# Nanobody recognition of vibriobactin-specific isochorismatase

This site on vibriobactin-specific isochorismatase posed a problem of mixed chemistry. Its helices, strands and loops placed leucine and tyrosine side chains among charged groups and exposed backbone. A binder had to cover nonpolar surface while compensating each polar group that it separated from water. All structures and binding outcomes described here were predicted by computation, and none came from an assay.

Target sequence: MARKVQAAGSLVSRDDCVLIVIDVQEKLMPVISGKKEVAENVIRLARFAGIAGIPVVITEQEKLGPTLPEVKKELAAVRPIPKVHFNCFSCKEFQDEISRIDRPTLILAGVEAHICVLQTALHGLGEYEVHVVSDAVSSRAPDNRKTALERMKQYGATITSTEMFIYEILRKAGTDEFRATLPLVK

Starting nanobody sequence: EVQLLESGGGEVQPGGSLRLSCAASGFTLGKKVMSWYRQAPGKQREWVSVINRRGSTNYAESVKGRFTISRDNAKNTLYLQMSSLRAEDTAVYYCAKIKSLDDDGVSYYWGQGTLVTVKP

Backbone model:
Amino acid sequence: MARKVQAAGSLVSRDDCVLIVIDVQEKLMPVISGKKEVAENVIRLARFAGIAGIPVVITEQEKLGPTLPEVKKELAAVRPIPKVHFNCFSCKEFQDEISRIDRPTLILAGVEAHICVLQTALHGLGEYEVHVVSDAVSSRAPDNRKTALERMKQYGATITSTEMFIYEILRKAGTDEFRATLPLVK
Amino acid sequence: EVQLLESGGGEVQPGGSLRLSCAASGFTLGKKVMSWYRQAPGKQREWVSVINRRGSTNYAESVKGRFTISRDNAKNTLYLQMSSLRAEDTAVYYCAKIKSLDDDGVSYYWGQGTLVTVKP
């Protein structure tokens, strides 16, 4: 069934978004449901951001170790922002960086879906369009991920996926960018 | 300054229809997530519906199929079309814009509200 508002008129532009990788850390990821798939999709998003020129912000919750090496390898030039708050926007360094980047759409990935991702999404919805990459977020318990996604949707976040986001940015086949991206989505 | 002004409330028979409006100023309504809430006498304010920047909508289970949220970006106005109204829909209806997340939860900008009374 067609939506009331045309989905095509709402497609995200590469110039309008920032990718936020939340707390994908060595001490947390081993206990995350679907950890392999989440890590792989965060890597795909990170590589795509490099291809498309999309800025990336990384957060790290204190005491949970560094961002996974395989993720950080793809984001070598991005210094992770350490935080103690669950809501990323309660961290002044995060606020300053998001303001400096000055993009209207936040693309959220990371963990845990029902804690840091949720709180950051709910705060961000006050001033930003918020997209949550559902196959790149998770929690220790699958039910917490499911409930978090439902709540974020209730508050107006757009639920998307890694492949949906990538193709939404690309728009058409046959470009150099499309060809560079194919290994990430096949 | 963010301002929200609801109108269109009134008395209606069961099964009837009303269209609520919320005129927004101080921001571009179509670039923000907008919601409707309602508060029946003696009860907590409850979520009714949301529309996001992309135009995707969602509804509380109690109103699905009967209420439609929409907006007119040229008029900077949010709407709630209500049909098949029931006595339990009697409430003050508020439009809302998320402001932030604080210690007490999600913070909103609210309008003054508009009263909908469905006669028994």

Residues were numbered sequentially along each chain, without an antibody numbering scheme. Every mutation was made in the nanobody, and each mutant was compared with the working design, the best sequence up to that point.

1. Val50 to Lys, in CDR2, was predicted to be severely damaging. The valine had rested against Gly156 of the target, and the mutant could not be placed reliably on the site. Glycine allows a close approach to the backbone, so a long, charged side chain probably found neither room nor a compensating partner there.

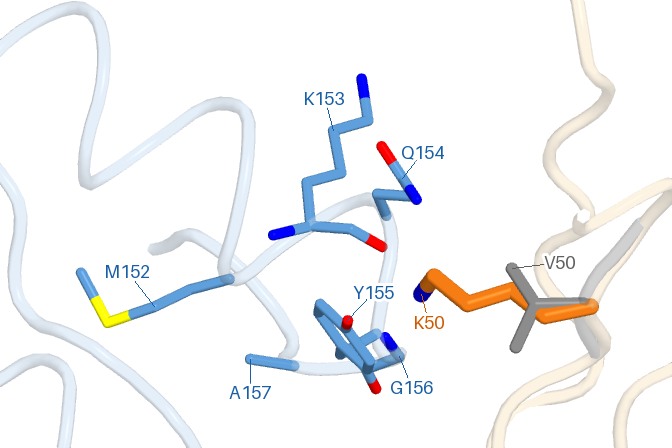
Val50 to Lys, overlaid on the earlier pose near target residues Met152 to Ala157, with the old side chain gray, the new one orange and the target blue. Here and below, any dashes link polar atoms that lie close in one sampled model; some don't hold up in repeat predictions, and the text doesn't count them.

2. Lys99 to Thr, in CDR3, scored far below the working design. The lysine had only grazed target Gly126, yet the mutant had no dependable binding geometry. So slight a contact did not explain the loss, although a β-branched residue might have altered the shape of the loop.

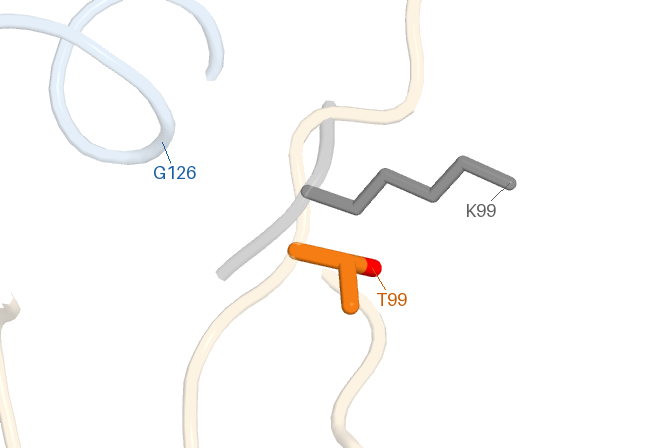
Lys99 to Thr beside target Gly126.

3. With Arg54 to Tyr, in CDR2, predicted affinity fell steeply. The arginine had lain against target Ser10, Glu129 and His131, hydrogen-bonded to the Ser10 backbone and formed a salt bridge with Glu168. No convincing complex emerged for the mutant. A rigid, neutral ring presumably could not replace a flexible cation with several hydrogen-bond donors.

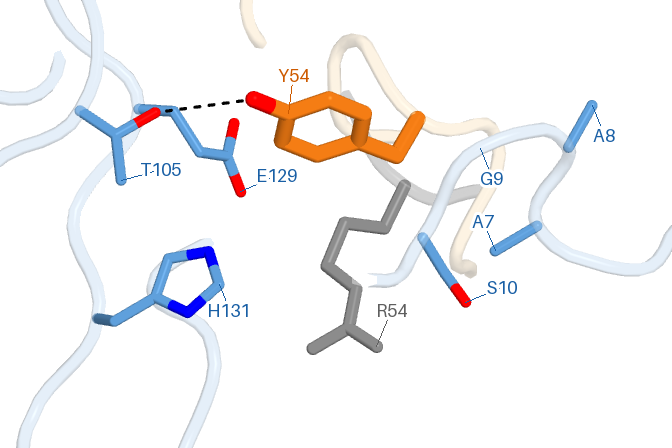
Arg54 to Tyr near target Ser10, Glu129 and His131.

4. Leu101 to Gln, in CDR3, was predicted to be damaging. The leucine had fitted against target Asn87, Gln119 and His123, with its backbone hydrogen-bonded to His123; the mutant's placement was uncertain. Although these neighbours were polar, their flat faces and methylene groups may have suited a hydrocarbon better than an amide, which is costly to desolvate.

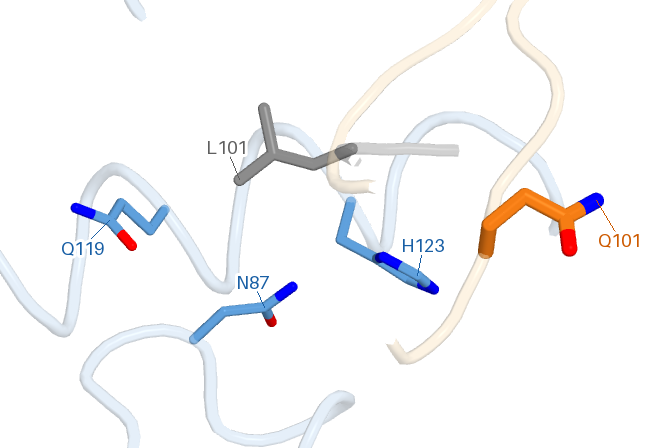
Leu101 to Gln, overlaid on the earlier pose, with target Asn87, Gln119 and His123.

5. Arg54 to Asn scored far below the working design and gave no well-defined complex. Asparagine could still donate hydrogen bonds, but it lacked the charge to pair with target Glu168 and probably the reach to span arginine's other partners. Polarity alone appeared insufficient.

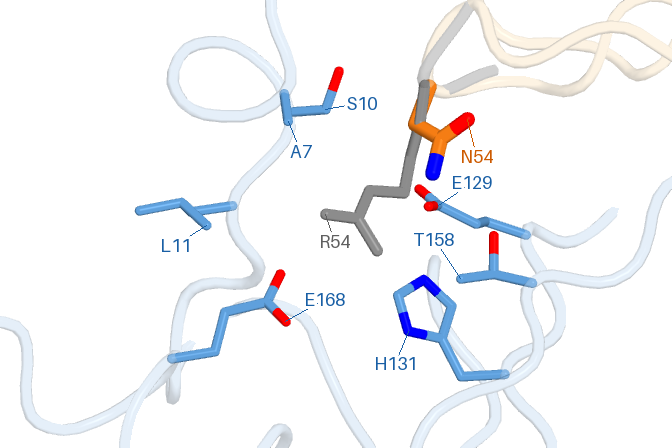
Arg54 to Asn, overlaid on the earlier pose, near target Ser10, Glu129, His131 and Glu168.

6. Ile98 to Asn, in CDR3, caused a large fall in predicted affinity. The isoleucine had covered target Leu125, Gly126 and Tyr155, a largely nonpolar helical surface. The mutant's orientation remained unresolved, but a small amide would be expected to forfeit much of that hydrophobic contact.

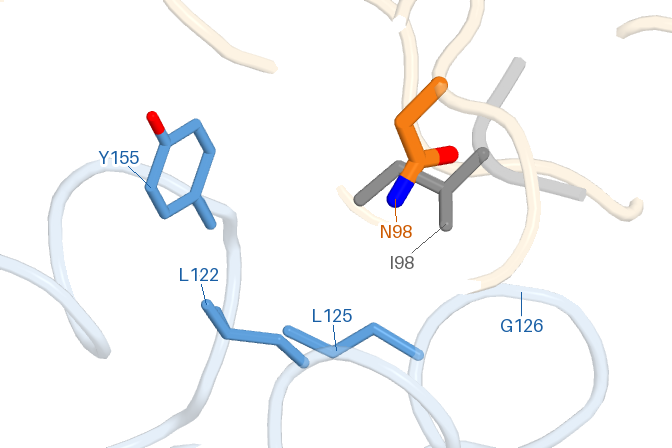
Ile98 to Asn with target Leu122, Leu125, Gly126 and Tyr155.

7. Arg53 to Val, in CDR2, was predicted to be advantageous and was carried forward. The arginine had touched target Pro104 and Glu129 without forming a salt bridge, and valine kept the Glu129 contact. A compact side chain may have supplied the useful packing without the cost of immobilizing a long one whose charge went unpaired.

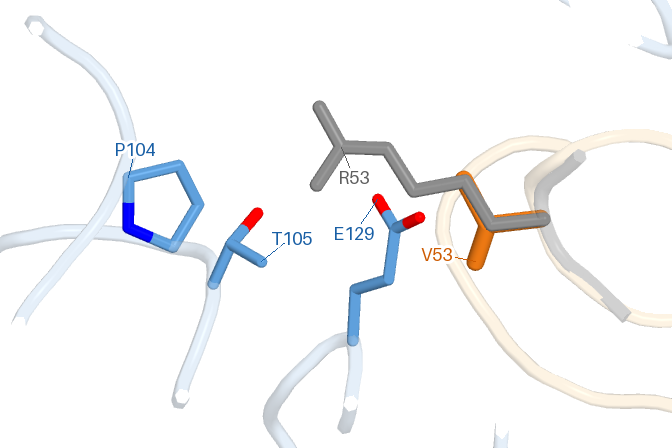
Arg53 to Val near target Pro104, Thr105 and Glu129.

8. Lys97 to Phe, in CDR3, scored far below the new working design. The lysine had donated a hydrogen bond to the backbone of target Gly126 and formed a salt bridge with Glu127. A phenyl ring could do neither, and its bulk may also have contributed to the lack of a reliable bound model.

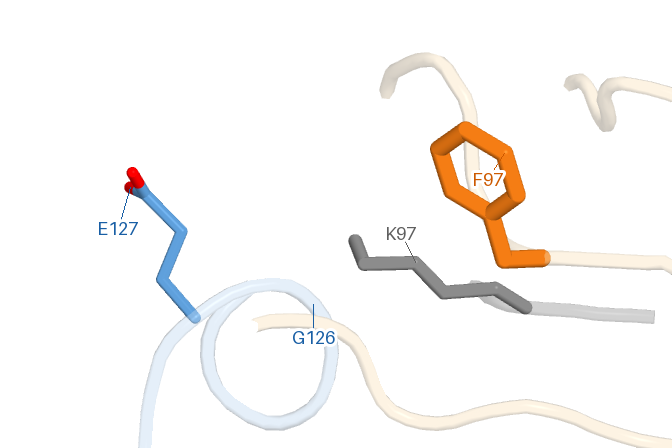
Lys97 to Phe beside target Gly126 and Glu127.

9. With Lys32 to Tyr, in CDR1, predicted affinity rose, and the mutant became the working design. The lysine's salt bridge with target Glu127 and hydrogen bond to that residue's backbone gave way to tyrosine packing over Gly126 and Glu127. Elsewhere, binder Lys31 gained a hydrogen bond to the backbone of target Arg3, and binder Val53 and Arg54 reached target Gln6. Binder Asn52 lost its contacts with target Gly156, and Arg54 its bond to the Ser10 backbone. The ring's broad contact, together with these adjustments, apparently outweighed the lost ion pair.

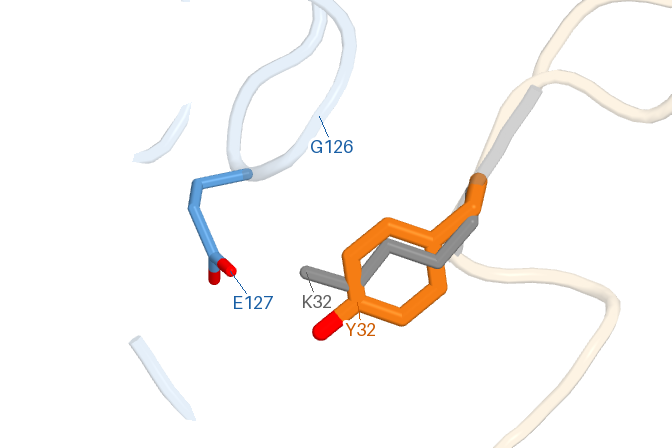
Lys32 to Tyr beside target Gly126 and Glu127.

10. Lys99 to Gln was predicted to be damaging. Both side chains merely brushed target Gly126, and binder Asn52 regained contact with target Gly156, so the contacts offered no explanation. Since threonine had also lowered predicted affinity, the lysine may have acted indirectly, through its charge or the conformation of CDR3.

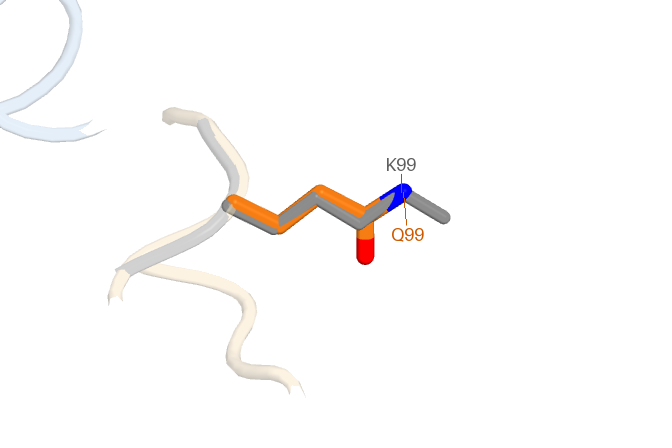
Lys99 to Gln, with no target residue near enough to be drawn.

11. Arg54 to Ala lowered predicted affinity sharply. In the working design, the arginine now formed a salt bridge with target Glu129, lay against Gln6 and Val12, and hydrogen-bonded to Gln6, Ser10 and the backbones of Gly9 and Leu11. Alanine scarcely reached Gly9 and Ser10. Binder Lys31 also lost its bond to target Arg3, and binder Val53 its contact with Gln6, suggesting that the arginine helped hold the target's N-terminal loop against the nanobody.

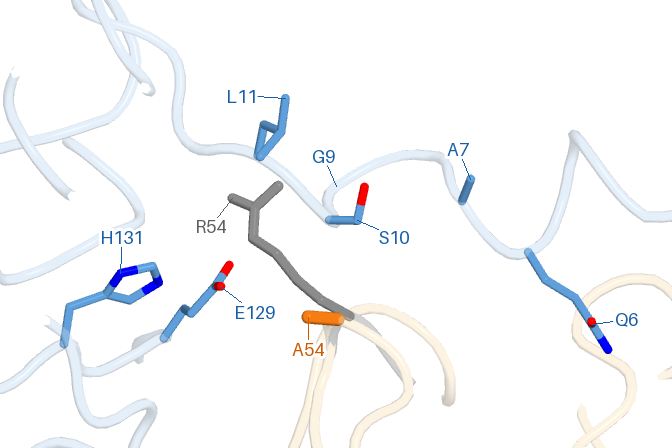
Arg54 to Ala near target Gln6, Gly9, Ser10, Leu11 and Glu129.

12. Ile98 to His scored below the working design. Histidine kept the contact with target Tyr155 but lost Leu125 and Gly126, and the nanobody shifted. Binder Trp47, Val50 and Asn52 gained contacts with target Lys153, Gln154 and Glu129, respectively, while in CDR1 Lys31 lost its hydrogen bond and Tyr32 its packing. Together with the asparagine mutant, this suggested that an aliphatic side chain seated the binder better than a polar one.

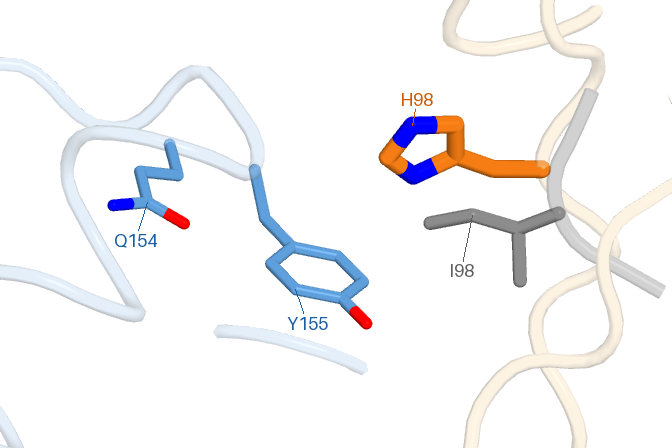
Ile98 to His near target Gln154 and Tyr155, with the earlier binder overlaid on the new pose.

13. Tyr108 to Phe, in CDR3, was predicted to be advantageous and was retained. The tyrosine had made only marginal contact with target Tyr155, whereas phenylalanine packed against it. Removing the hydroxyl probably let the ring settle closer at a lower desolvation cost, joining binder Ile98 and Val106 around the same target residue.

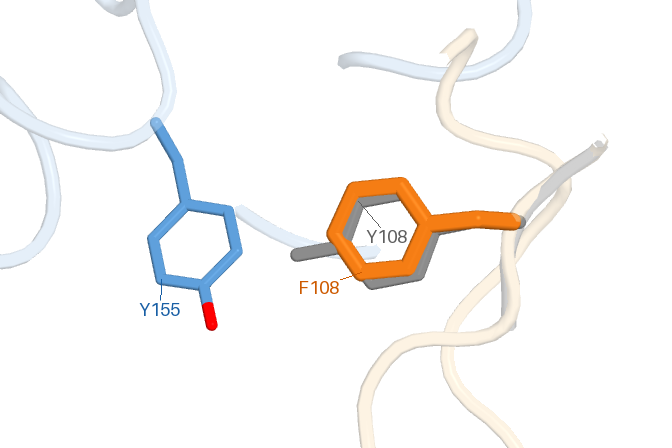
Tyr108 to Phe beside target Tyr155.

14. With Tyr32 to Trp, predicted affinity fell. Both rings contacted target Arg3, Gly126 and Glu127, so no change of partners accounted for the result. The larger indole may have fitted this surface less comfortably than the phenol.

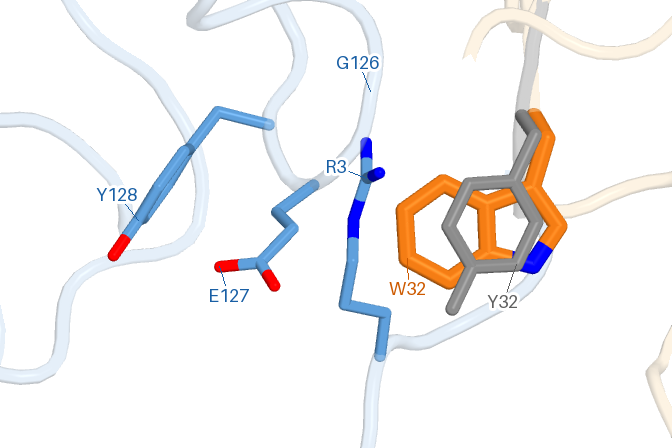
Tyr32 to Trp with target Arg3, Gly126, Glu127 and Tyr128.

15. Lys31 to Asn, in CDR1, was predicted to be tolerated, but brought no gain and was not kept. The lysine had run along target Arg3, Lys4 and Val5, with its backbone hydrogen-bonded to Arg3. Asparagine retained only packing against Arg3, while binder Ser100 gained contact with target His123. Either the lost contacts were worth little or the new one offset them.

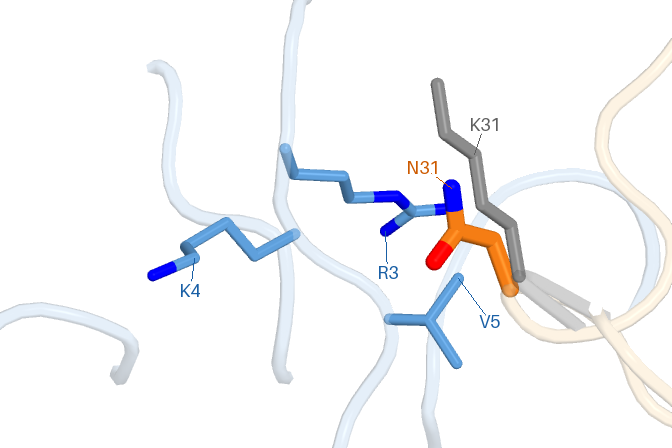
Lys31 to Asn with target Arg3, Lys4 and Val5.

16. Ser100 to His, in CDR3, scored about level with the working design, which kept its serine. Histidine lay against target His123, which serine had hardly reached. The added contact may have repaid only the cost of ordering and desolvating the larger side chain.

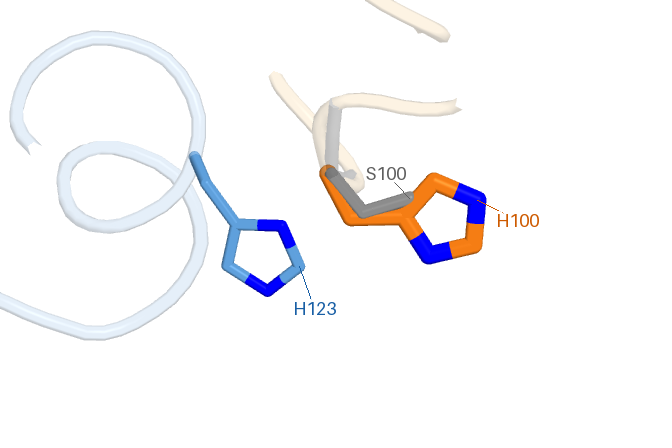
Ser100 to His beside target His123.

17. Arg54 to Thr was predicted to be strongly damaging. The salt bridge with target Glu129 and the hydrogen bonds to Gly9, Ser10 and Leu11 disappeared, leaving glancing contacts with Gly9, Ser10, Glu129 and Thr158. Renewed packing of binder Asn52 against target Gly156 did not compensate. Threonine was uncharged and seemed too short to link the target's loop and strand.

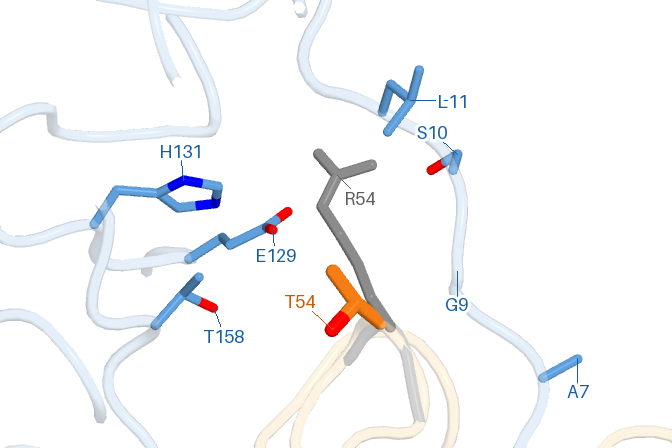
Arg54 to Thr near target Gly9, Ser10, Leu11, Glu129 and Thr158.

18. Arg54 to Ala, repeated with Phe108 present, again scored far below the working design. The backbone-to-backbone hydrogen bond with target Gly9 survived this time, and binder Ser100 gained contact with target His123, but every interaction of the arginine side chain was gone. The value of this position therefore appeared to lie mainly in its side chain.

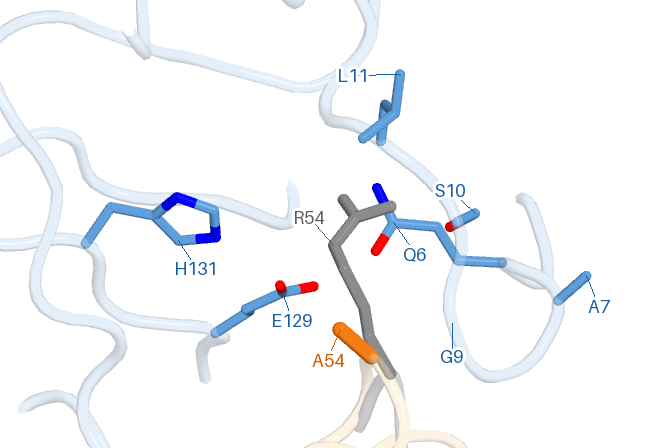
Arg54 to Ala with target Gln6, Gly9, Ser10, Leu11, Glu129 and His131.

The best design combined Arg53 to Val, Lys32 to Tyr and Tyr108 to Phe. It scored far above the starting nanobody in predicted binding, and its interface was modelled with confidence.

Final nanobody sequence: EVQLLESGGGEVQPGGSLRLSCAASGFTLGKYVMSWYRQAPGKQREWVSVINVRGSTNYAESVKGRFTISRDNAKNTLYLQMSSLRAEDTAVYYCAKIKSLDDDGVSFYWGQGTLVTVKP

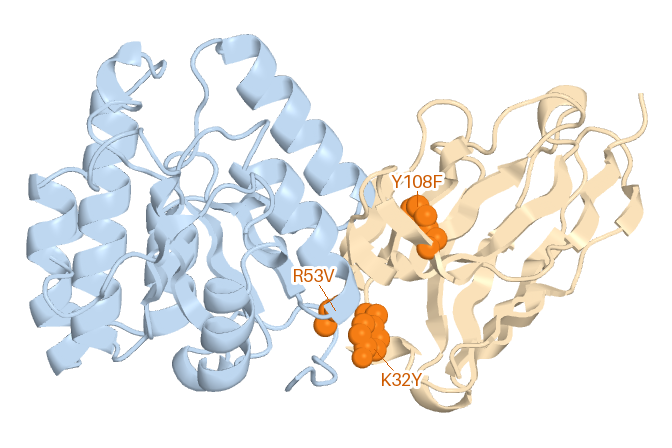
The whole final complex, with the target pale blue, the binder pale orange and the side chains that differ from the start as orange spheres.

On the polar side of the site, the predictions favored arginine at binder position 54, where its length, charge and hydrogen-bond donors linked target Glu129 to the loop around Ser10. Tyrosine, asparagine, threonine and alanine all carried large penalties. Lysine was preferred to phenylalanine at position 97, where it bonded to the backbone of target Gly126. It was also preferred to the neutral residues tried at 99, for reasons the contacts did not reveal.

On the helical surface, the predictions favored nonpolar binder side chains: Ile98 over target Leu125, Gly126 and Tyr155, Phe108 against Tyr155, and Leu101 against Asn87, Gln119 and His123. They also favored tyrosine at position 32 and compact valines at 50 and 53, while positions 31 and 100 each tolerated the one substitution tried. Binder Val33, Trp47, Asn52 and Val106 completed the modelled interface but were not varied. The changes to avoid, by these predictions, were removing the positive side chains at 54, 97 or 99, placing polar groups at 98 or 101, introducing lysine at 50, and enlarging the ring at 32.